# A nanobody at the helical face of an acyl carrier protein

A phenylalanine, set among other hydrophobic side chains and flanked by aspartates, marks the site considered here. The target is an acyl carrier protein from an unclassified Pseudomonas, and the binder is a nanobody. All structures and binding effects below are computed predictions rather than experimental measurements.

Target sequence: MADIRDIVVKAIVDAAVPNAGSLRDDVSLTDQGVDSLGVFTVVMNIQDACEIEIPDGDLDRLKTINDFVEYLTGRLA

Starting nanobody: QVQLQESGGGLVQPGGSLRLSCAASGSSISGRLLGWYRQPPGKQREWVATILGESIIDYADSVKGRFAISRDNAKNTVYLQMNDLKPEDTAVYYCNALRRNVVSWGQGTQVTVSS

The two are predicted to dock like this:
């Protein structure tokens, strides 16, 4: 059974962002060089993998890998 | 399907300001990656700004500090506030909206910066 962090990391890797495998979990994606298109692609990959929709309001609070993991833990409980 | 229509273009002097609007119909702009692009005379279309959600925003280096992208979901509209305009900003400006694999483009609005 895949854990939630593995889902998030795979979404990042599949988005083909630079250095996807070495991103820090506690630093925002944008501070680590992921632009808005990269973030959009990660979000699309997560929504597809988890079969959920993330509203704009929730998305604005999801800055780090840790944020995504915490959010998805609550959504997929 | 979302349909997009730009407005607010025109002729302006260097140093002036314009606010472009991109009105969406047929579907909501919510959940889409929204962007502004421009095509200068005789050149290829180039990226200007994108917004995801309400706060994940990127700008081309040439417009940082002068342009501001925003959105109003209640009005289903995306904006580009353009300040301190320069002759090199002369172009047809297009908005687009991306969701999944589908991109929708507006028809464009002309911005001309000339003394």
């Amino acid at each position: 059974m895949a854990d939630i962090r593995d889902i998030v990391v795979k979404a990042i890797v599949d988005a083909a962002v630079p250095n996807a495998g070495s991103l820090r979990d506690d630093v925002s994606l944008t501070d680590q060089g992921v632009d808005s298109l990269g973030v959009f692609t990660v979000v699309m990959n997560i929504q597809d993998a988890c079969e959920i929709e993330i509203p704009d309001g929730d998305l604005d609070r999801l800055k780090t890998i840790n944020d995504f993991v915490e959010y998805l833990t609550g959504r997929l409980a | 399907q979302v349909q997009l229509q730009e407005s607010g273009g025109g002729l302006v002097q260097p140093g002036g300001s314009l606010r472009l609007s991109c009105a969406a119909s047929g579907s909501s702009i919510s959940g889409r990656l929204l962007g502004w692009y421009r095509q200068p005379p005789g050149k290829q279309r180039e990226w200007v700004a994108t917004i995801l959600g309400e706060s994940i925003i990127d700008y081309a280096d040439s417009v940082k500090g002068r342009f501001a992208i925003s959105r109003d979901n209640a009005k289903n509209t995306v904006y580009l506030q353009m300040n301190d305009l320069k002759p090199e900003d002369t172009a047809v400006y297009y908005c687009n909206a991306l969701r999944r694999n589908v991109v929708s483009w507006g028809q464009g609005t002309q911005v001309t910066v000339s003394s």

Numbering is sequential along each chain and follows no antibody scheme. The phenylalanine, target F40, is met by the nanobody's L33 (CDR1), L52 (CDR2) and L98 (CDR3). Around it, CDR2 hydrogen-bonds to target S36 and D60, CDR1 and the framework engage target D56, and CDR3 arginines pair with target D48 and E53. Each variant is made from, and compared with, the best design so far, called the working design.

## CDR2 and the hydrophobic patch

With G53A, S55D and I56K in CDR2, the nanobody is predicted to bind much worse. The variant cannot be placed reliably, so its contacts are unknown. Binder S55 originally hydrogen-bonds to target D60, and an aspartate there may be repelled, though the other changes could also contribute.

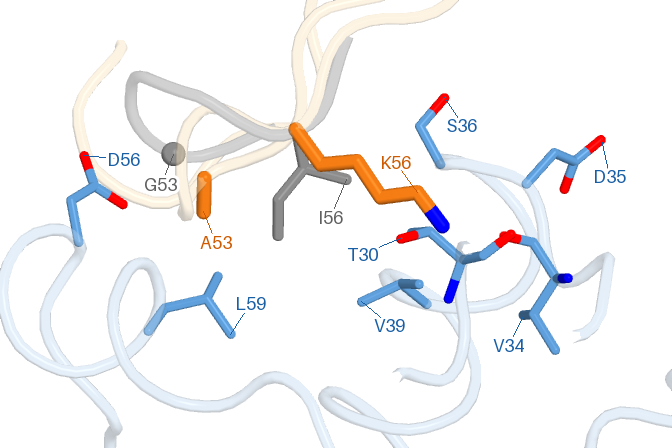
I56K and G53A laid onto the earlier pose near target S36, V39 and D56, with old side chains gray, new ones orange and target residues blue. Throughout, dashed lines are the polar contacts of just the one model drawn; the description keeps to bonds found in a majority of the models.

L52F is predicted to bind better. The ring keeps the leucine's contacts with target V39, F40 and L59 and also reaches V43, probably covering the hydrophobic patch more fully. This variant becomes the working design.

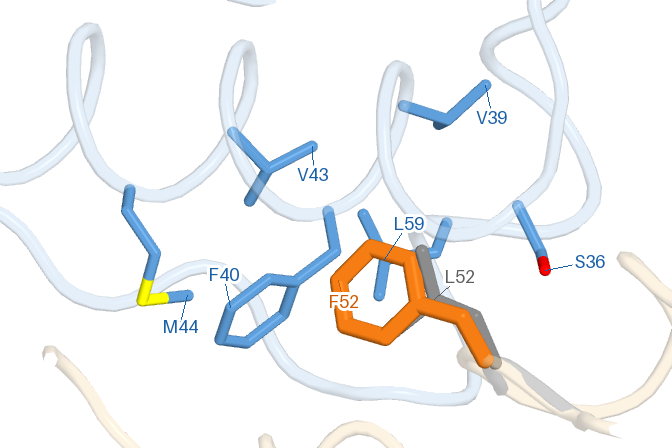
L52F beside target V39, F40, V43 and L59.

Combining F52H with E54D reduces predicted binding. No dependable pose emerges. Histidine is smaller and more polar than phenylalanine and may suit the patch poorly, while aspartate retains the negative charge near target D60.

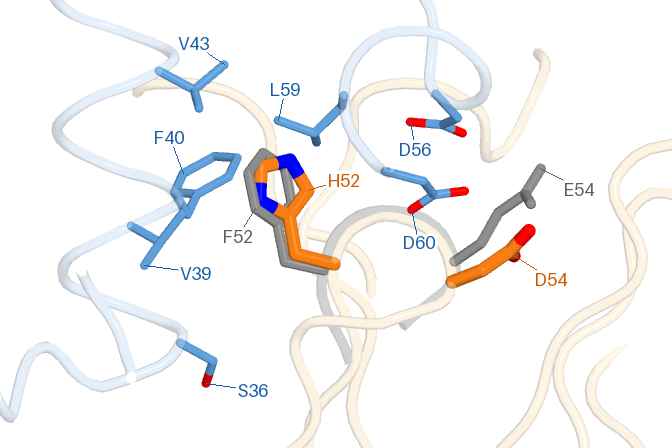
F52H and E54D near target F40, V43 and D60.

The pair L33W and F52M is predicted to bind much worse. The binding geometry is again uncertain. Tryptophan may crowd the space where L33 meets target S36, L37 and F40, and methionine gives up the neighbouring ring.

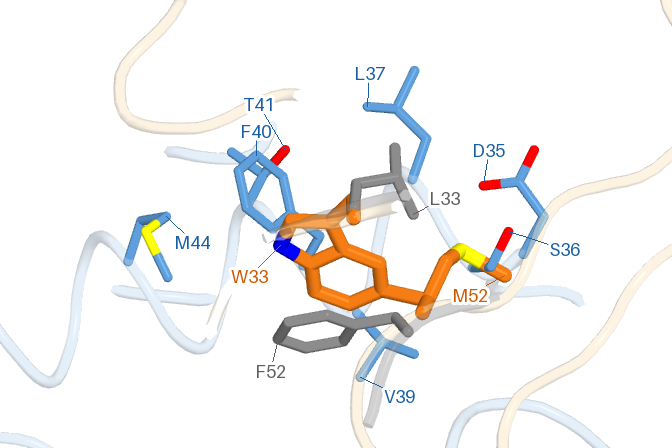
F52M and L33W laid onto the earlier pose near target S36, L37 and F40.

## Around target S36 and F40

Predicted binding is reduced by L33Y with D58T. The tyrosine adds hydrogen bonds to target S36 and the L37 backbone, but threonine loses the aspartate's bonds to the S36 side chain and backbone. Binder T50 also releases that serine, and binder I56 leaves target V39. The new bonds apparently do not make up for these losses.

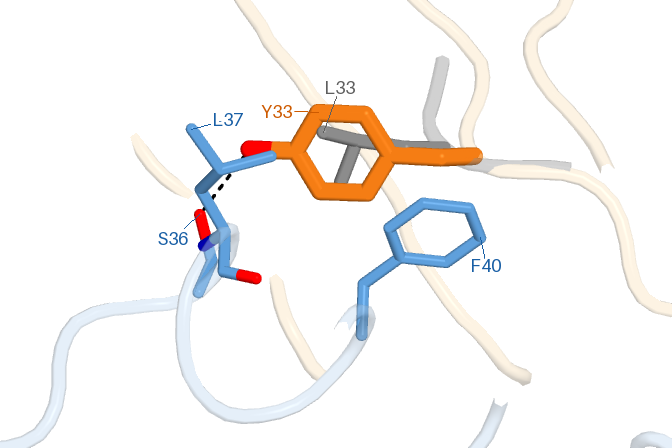
L33Y beside target S36, L37 and F40.

A variant carrying L33M, I56T and R100K is predicted to bind worse. Threonine keeps the isoleucine's contacts, but methionine no longer touches target S36, and lysine loses the arginine's salt bridge to target D48. Either loss could matter.

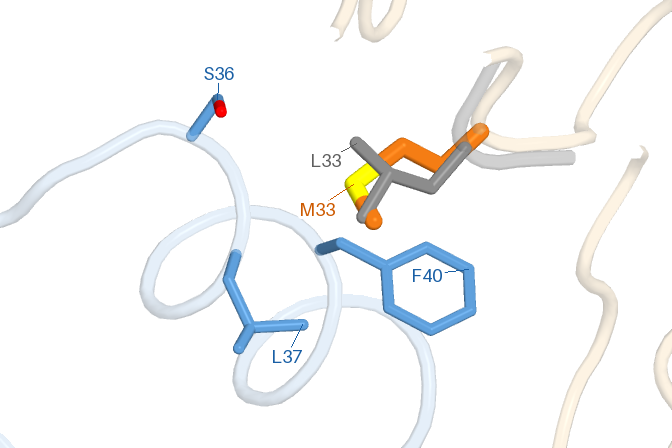
L33M beside target S36, L37 and F40.

S30N and L98Y leave predicted binding about the same. Tyrosine lies against target F40 as leucine does. Asparagine still touches target D56 but lacks the serine's hydrogen bond, and bonds from binder T50 and N73 also disappear, at no evident net cost. The working design stands.

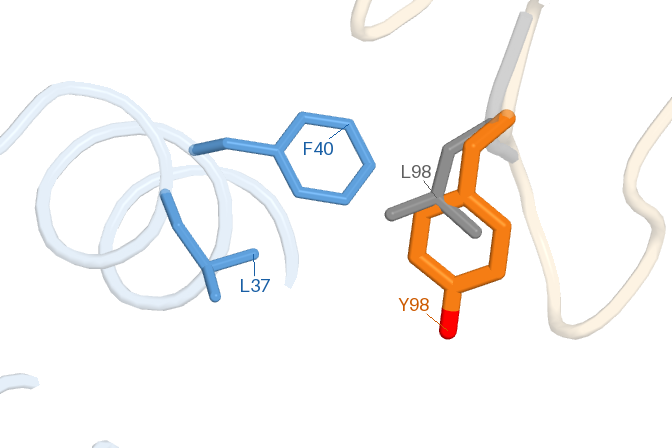
L98Y near target L37 and F40.

With L98K alone, predicted binding is essentially unchanged. Lysine also rests on target F40, presumably through its hydrocarbon stem, which suggests a tolerant position. The leucine is kept.

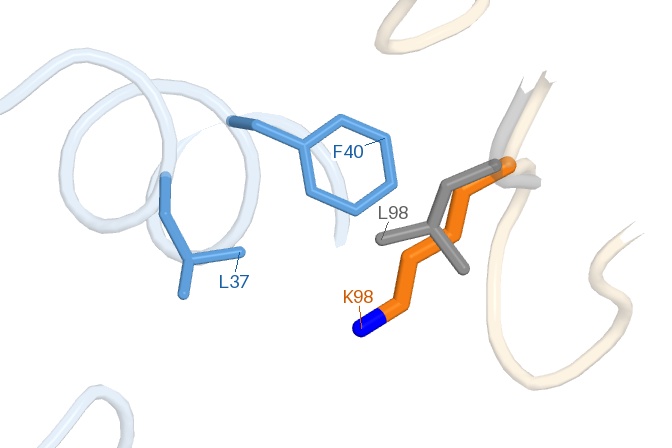
L98K near target L37 and F40.

Together, F52W, I56L and R100K are predicted to bind much worse. The complex is too uncertain to interpret. Tryptophan may overfill the space that phenylalanine occupies, and lysine may again miss target D48.

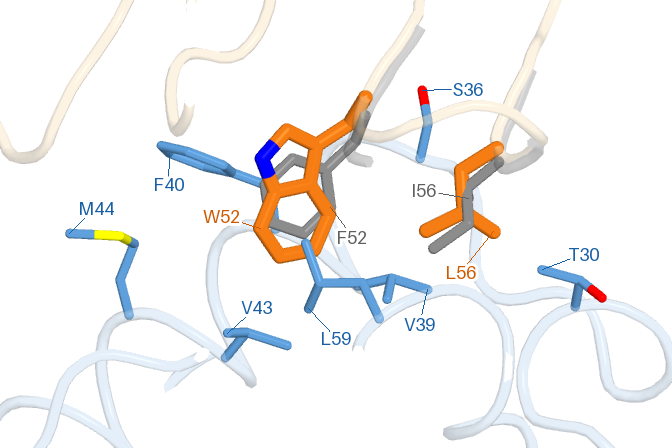
F52W and I56L near target S36, V39, F40 and V43.

## The acidic margins

G53N, L98Q and R100E reduce predicted binding. Glutamine maintains contact with target F40, and asparagine gains a hydrogen bond to target D60 as binder S55 loses one. The glutamate touches target M44 but cannot replace the salt bridge to D48, making the charge reversal a plausible cause.

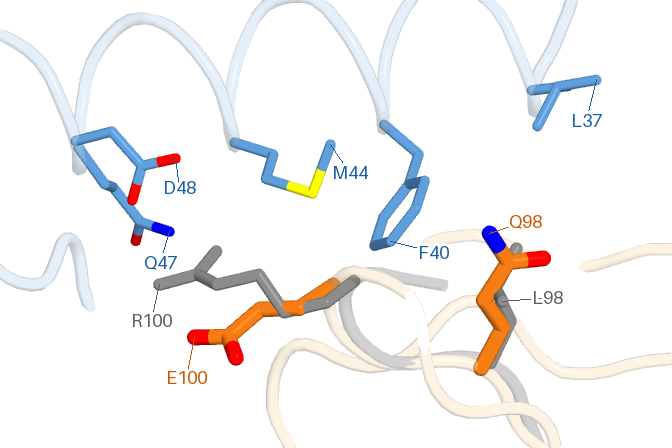
R100E and L98Q near target F40, M44 and D48.

For G31R, L33S and R100Q, predicted binding is sharply reduced. No trustworthy pose is found. The changes shrink a hydrophobic contact, remove the charge facing target D48, and add bulk where the binder's glycine backbone bonds to target D56.

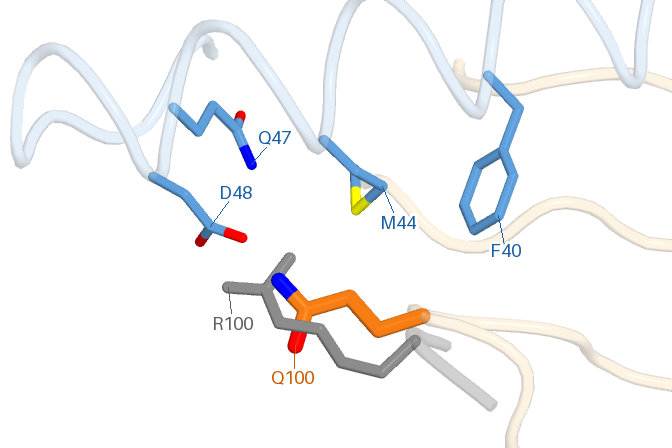
R100Q laid onto the earlier pose near target M44, Q47 and D48.

With S30E and E54Y, the nanobody is predicted to bind much better. Tyrosine lies against target D56 and removes a negative charge from beside target D60, which probably relieves repulsion. The new glutamate touches target D56 and hydrogen-bonds to its backbone despite their like charges, while binder T50 loses its bond to target S36. The contributions cannot be separated, and both changes enter the working design.

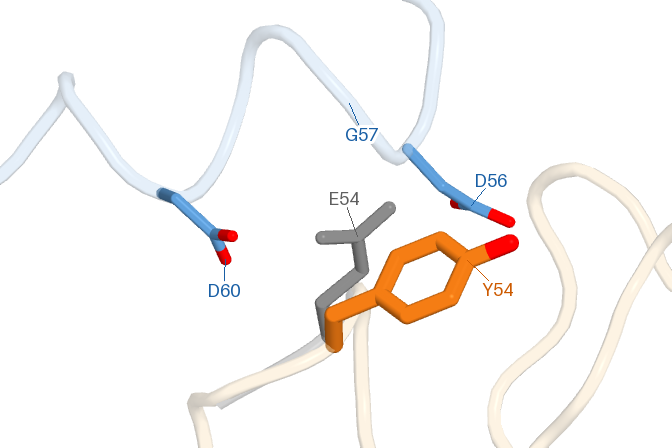
E54Y near target D56, G57 and D60.

## The loops beside the helices

Predicted binding is about level after I56Y and N101G. Tyrosine keeps the contacts with target S36 and V39, reaches T30 and hydrogen-bonds to the L62 backbone. Binder S55 gains a bond to target K63, but binder L33 leaves target S36. Binder position 101 makes no lasting contact either way, and neither change is kept.

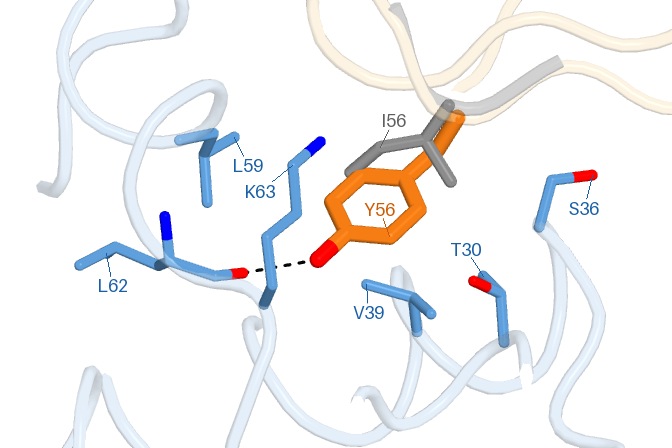
I56Y among target T30, S36, V39 and L62.

E30S with D58N is predicted to bind much worse. Asparagine preserves the aspartate's contacts with target D35 and S36, and binder T50 regains its bond, but serine only grazes target D56. This suggests that the glutamate's backbone bond matters, although the lost charge at binder position 58 could also count.

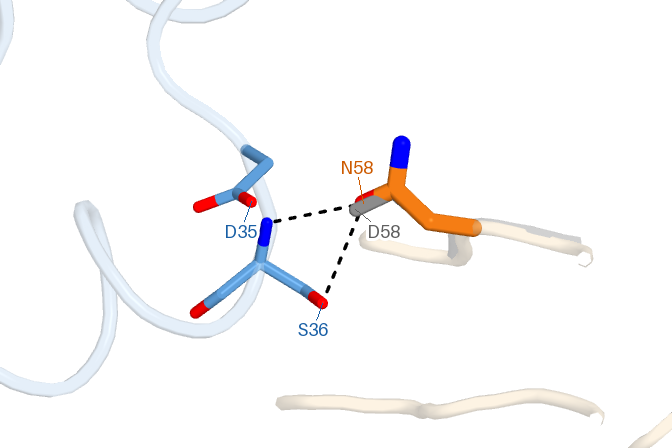
D58N beside target D35 and S36.

Predicted binding falls steeply with G31S, L33V and S55A. The pose is unresolved. Alanine lacks the hydroxyl that bonds to target D60, valine has less reach toward target F40, and serine may disturb the glycine's backbone geometry.

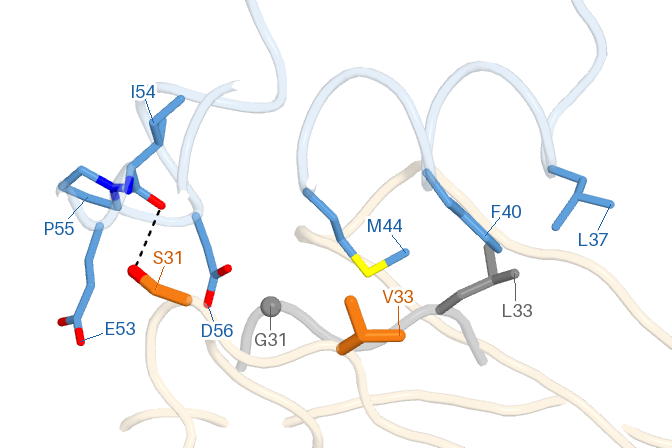
G31S and L33V near target L37, F40 and D56.

I56Y, now with R99S and V102T, improves predicted binding. Tyrosine again bonds to the target L62 backbone and here also touches L59, while binder S55 again reaches target K63. Serine gives up the arginine's salt bridge to target E53, and binder position 102 has no stable contact before or after. Since the earlier I56Y variant was neutral, the tyrosine alone cannot be credited. All three changes join the working design.

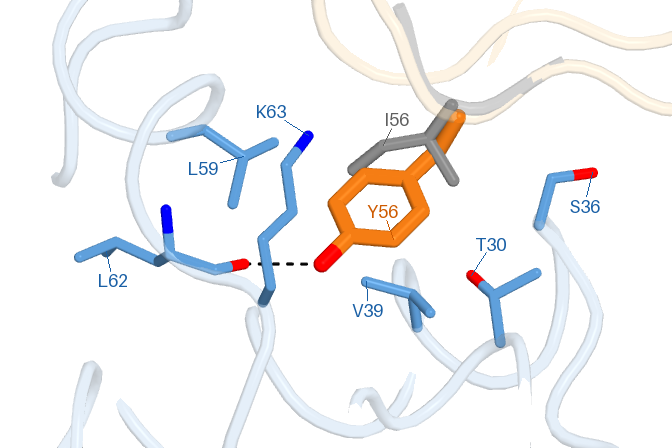
I56Y among target S36, V39, L59 and L62.

## The centre of the interface

The combination of L33I, F52L and G53S is predicted to bind much worse. The nanobody shifts: isoleucine meets target M44 instead of S36, L37 and F40, and leucine lacks the ring's contact with target V39. Serine bonds to target D60, but binder E30 and Y54 lose their hold on target D56. The changes seem to unseat the wider interface.

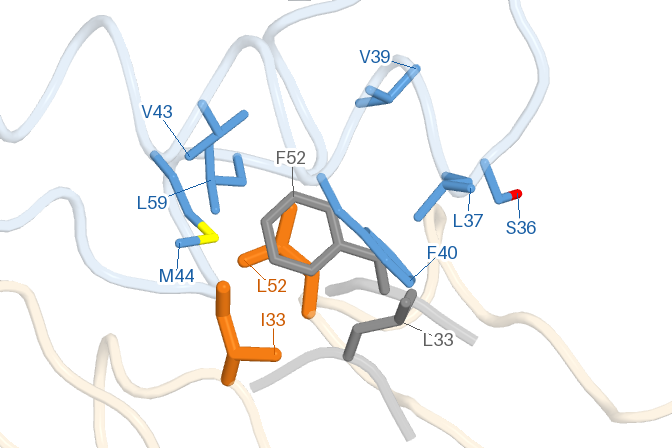
F52L and L33I near target V39, F40, V43 and M44.

With L33I and G53I, predicted binding is greatly reduced. No reliable placement is obtained. Branching close to the backbone may fit poorly beside target F40, or where the glycine skirts target D56 and L59.

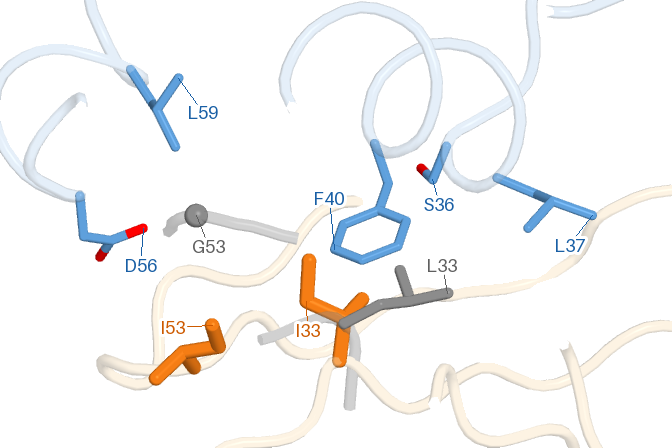
L33I and G53I near target L37, F40, D56 and L59.

## What the target asks of a binder

The best design carries S30E, L52F, E54Y, I56Y, R99S and V102T. It has a confidently modelled interface and is predicted to bind much better than the starting nanobody.

Final nanobody: QVQLQESGGGLVQPGGSLRLSCAASGSSIEGRLLGWYRQPPGKQREWVATIFGYSYIDYADSVKGRFAISRDNAKNTVYLQMNDLKPEDTAVYYCNALSRNTVSWGQGTQVTVSS

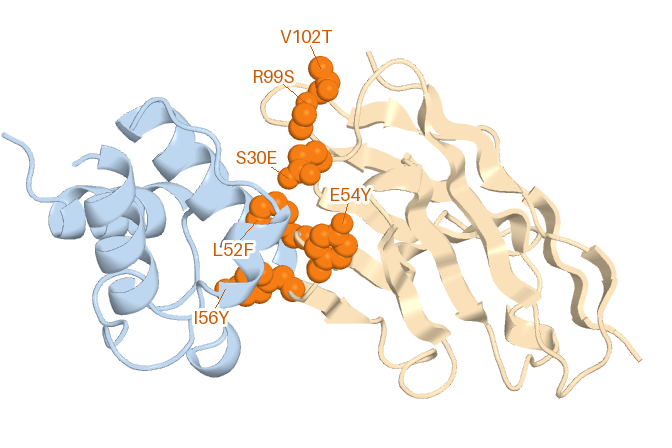
The final complex, target pale blue and nanobody pale orange, with changed side chains as orange spheres.

The predictions favor a hydrophobic centre, with binder F52 over target V39, F40, V43 and L59, and binder L33 against target S36, L37 and F40. Only the phenylalanine's benefit is shown in isolation. Binder position 98 is more permissive, accepting leucine, lysine or tyrosine.

Around this centre, they favor binder E30 and Y54 together at target D56, supported by framework R71 and N73. The preferred polar partners are binder S55 for target D60 and K63, binder D58 for target S36, and binder R100 for target D48. Binder Y56 can bond to the target L62 backbone.

The predictions argue against replacing binder L33 or R100, adding side chains at binder G31 or G53, moving away from phenylalanine at binder position 52, and placing acidic residues beside target D60 or D48. These cautions rest largely on variants with several changes, so each is an inference.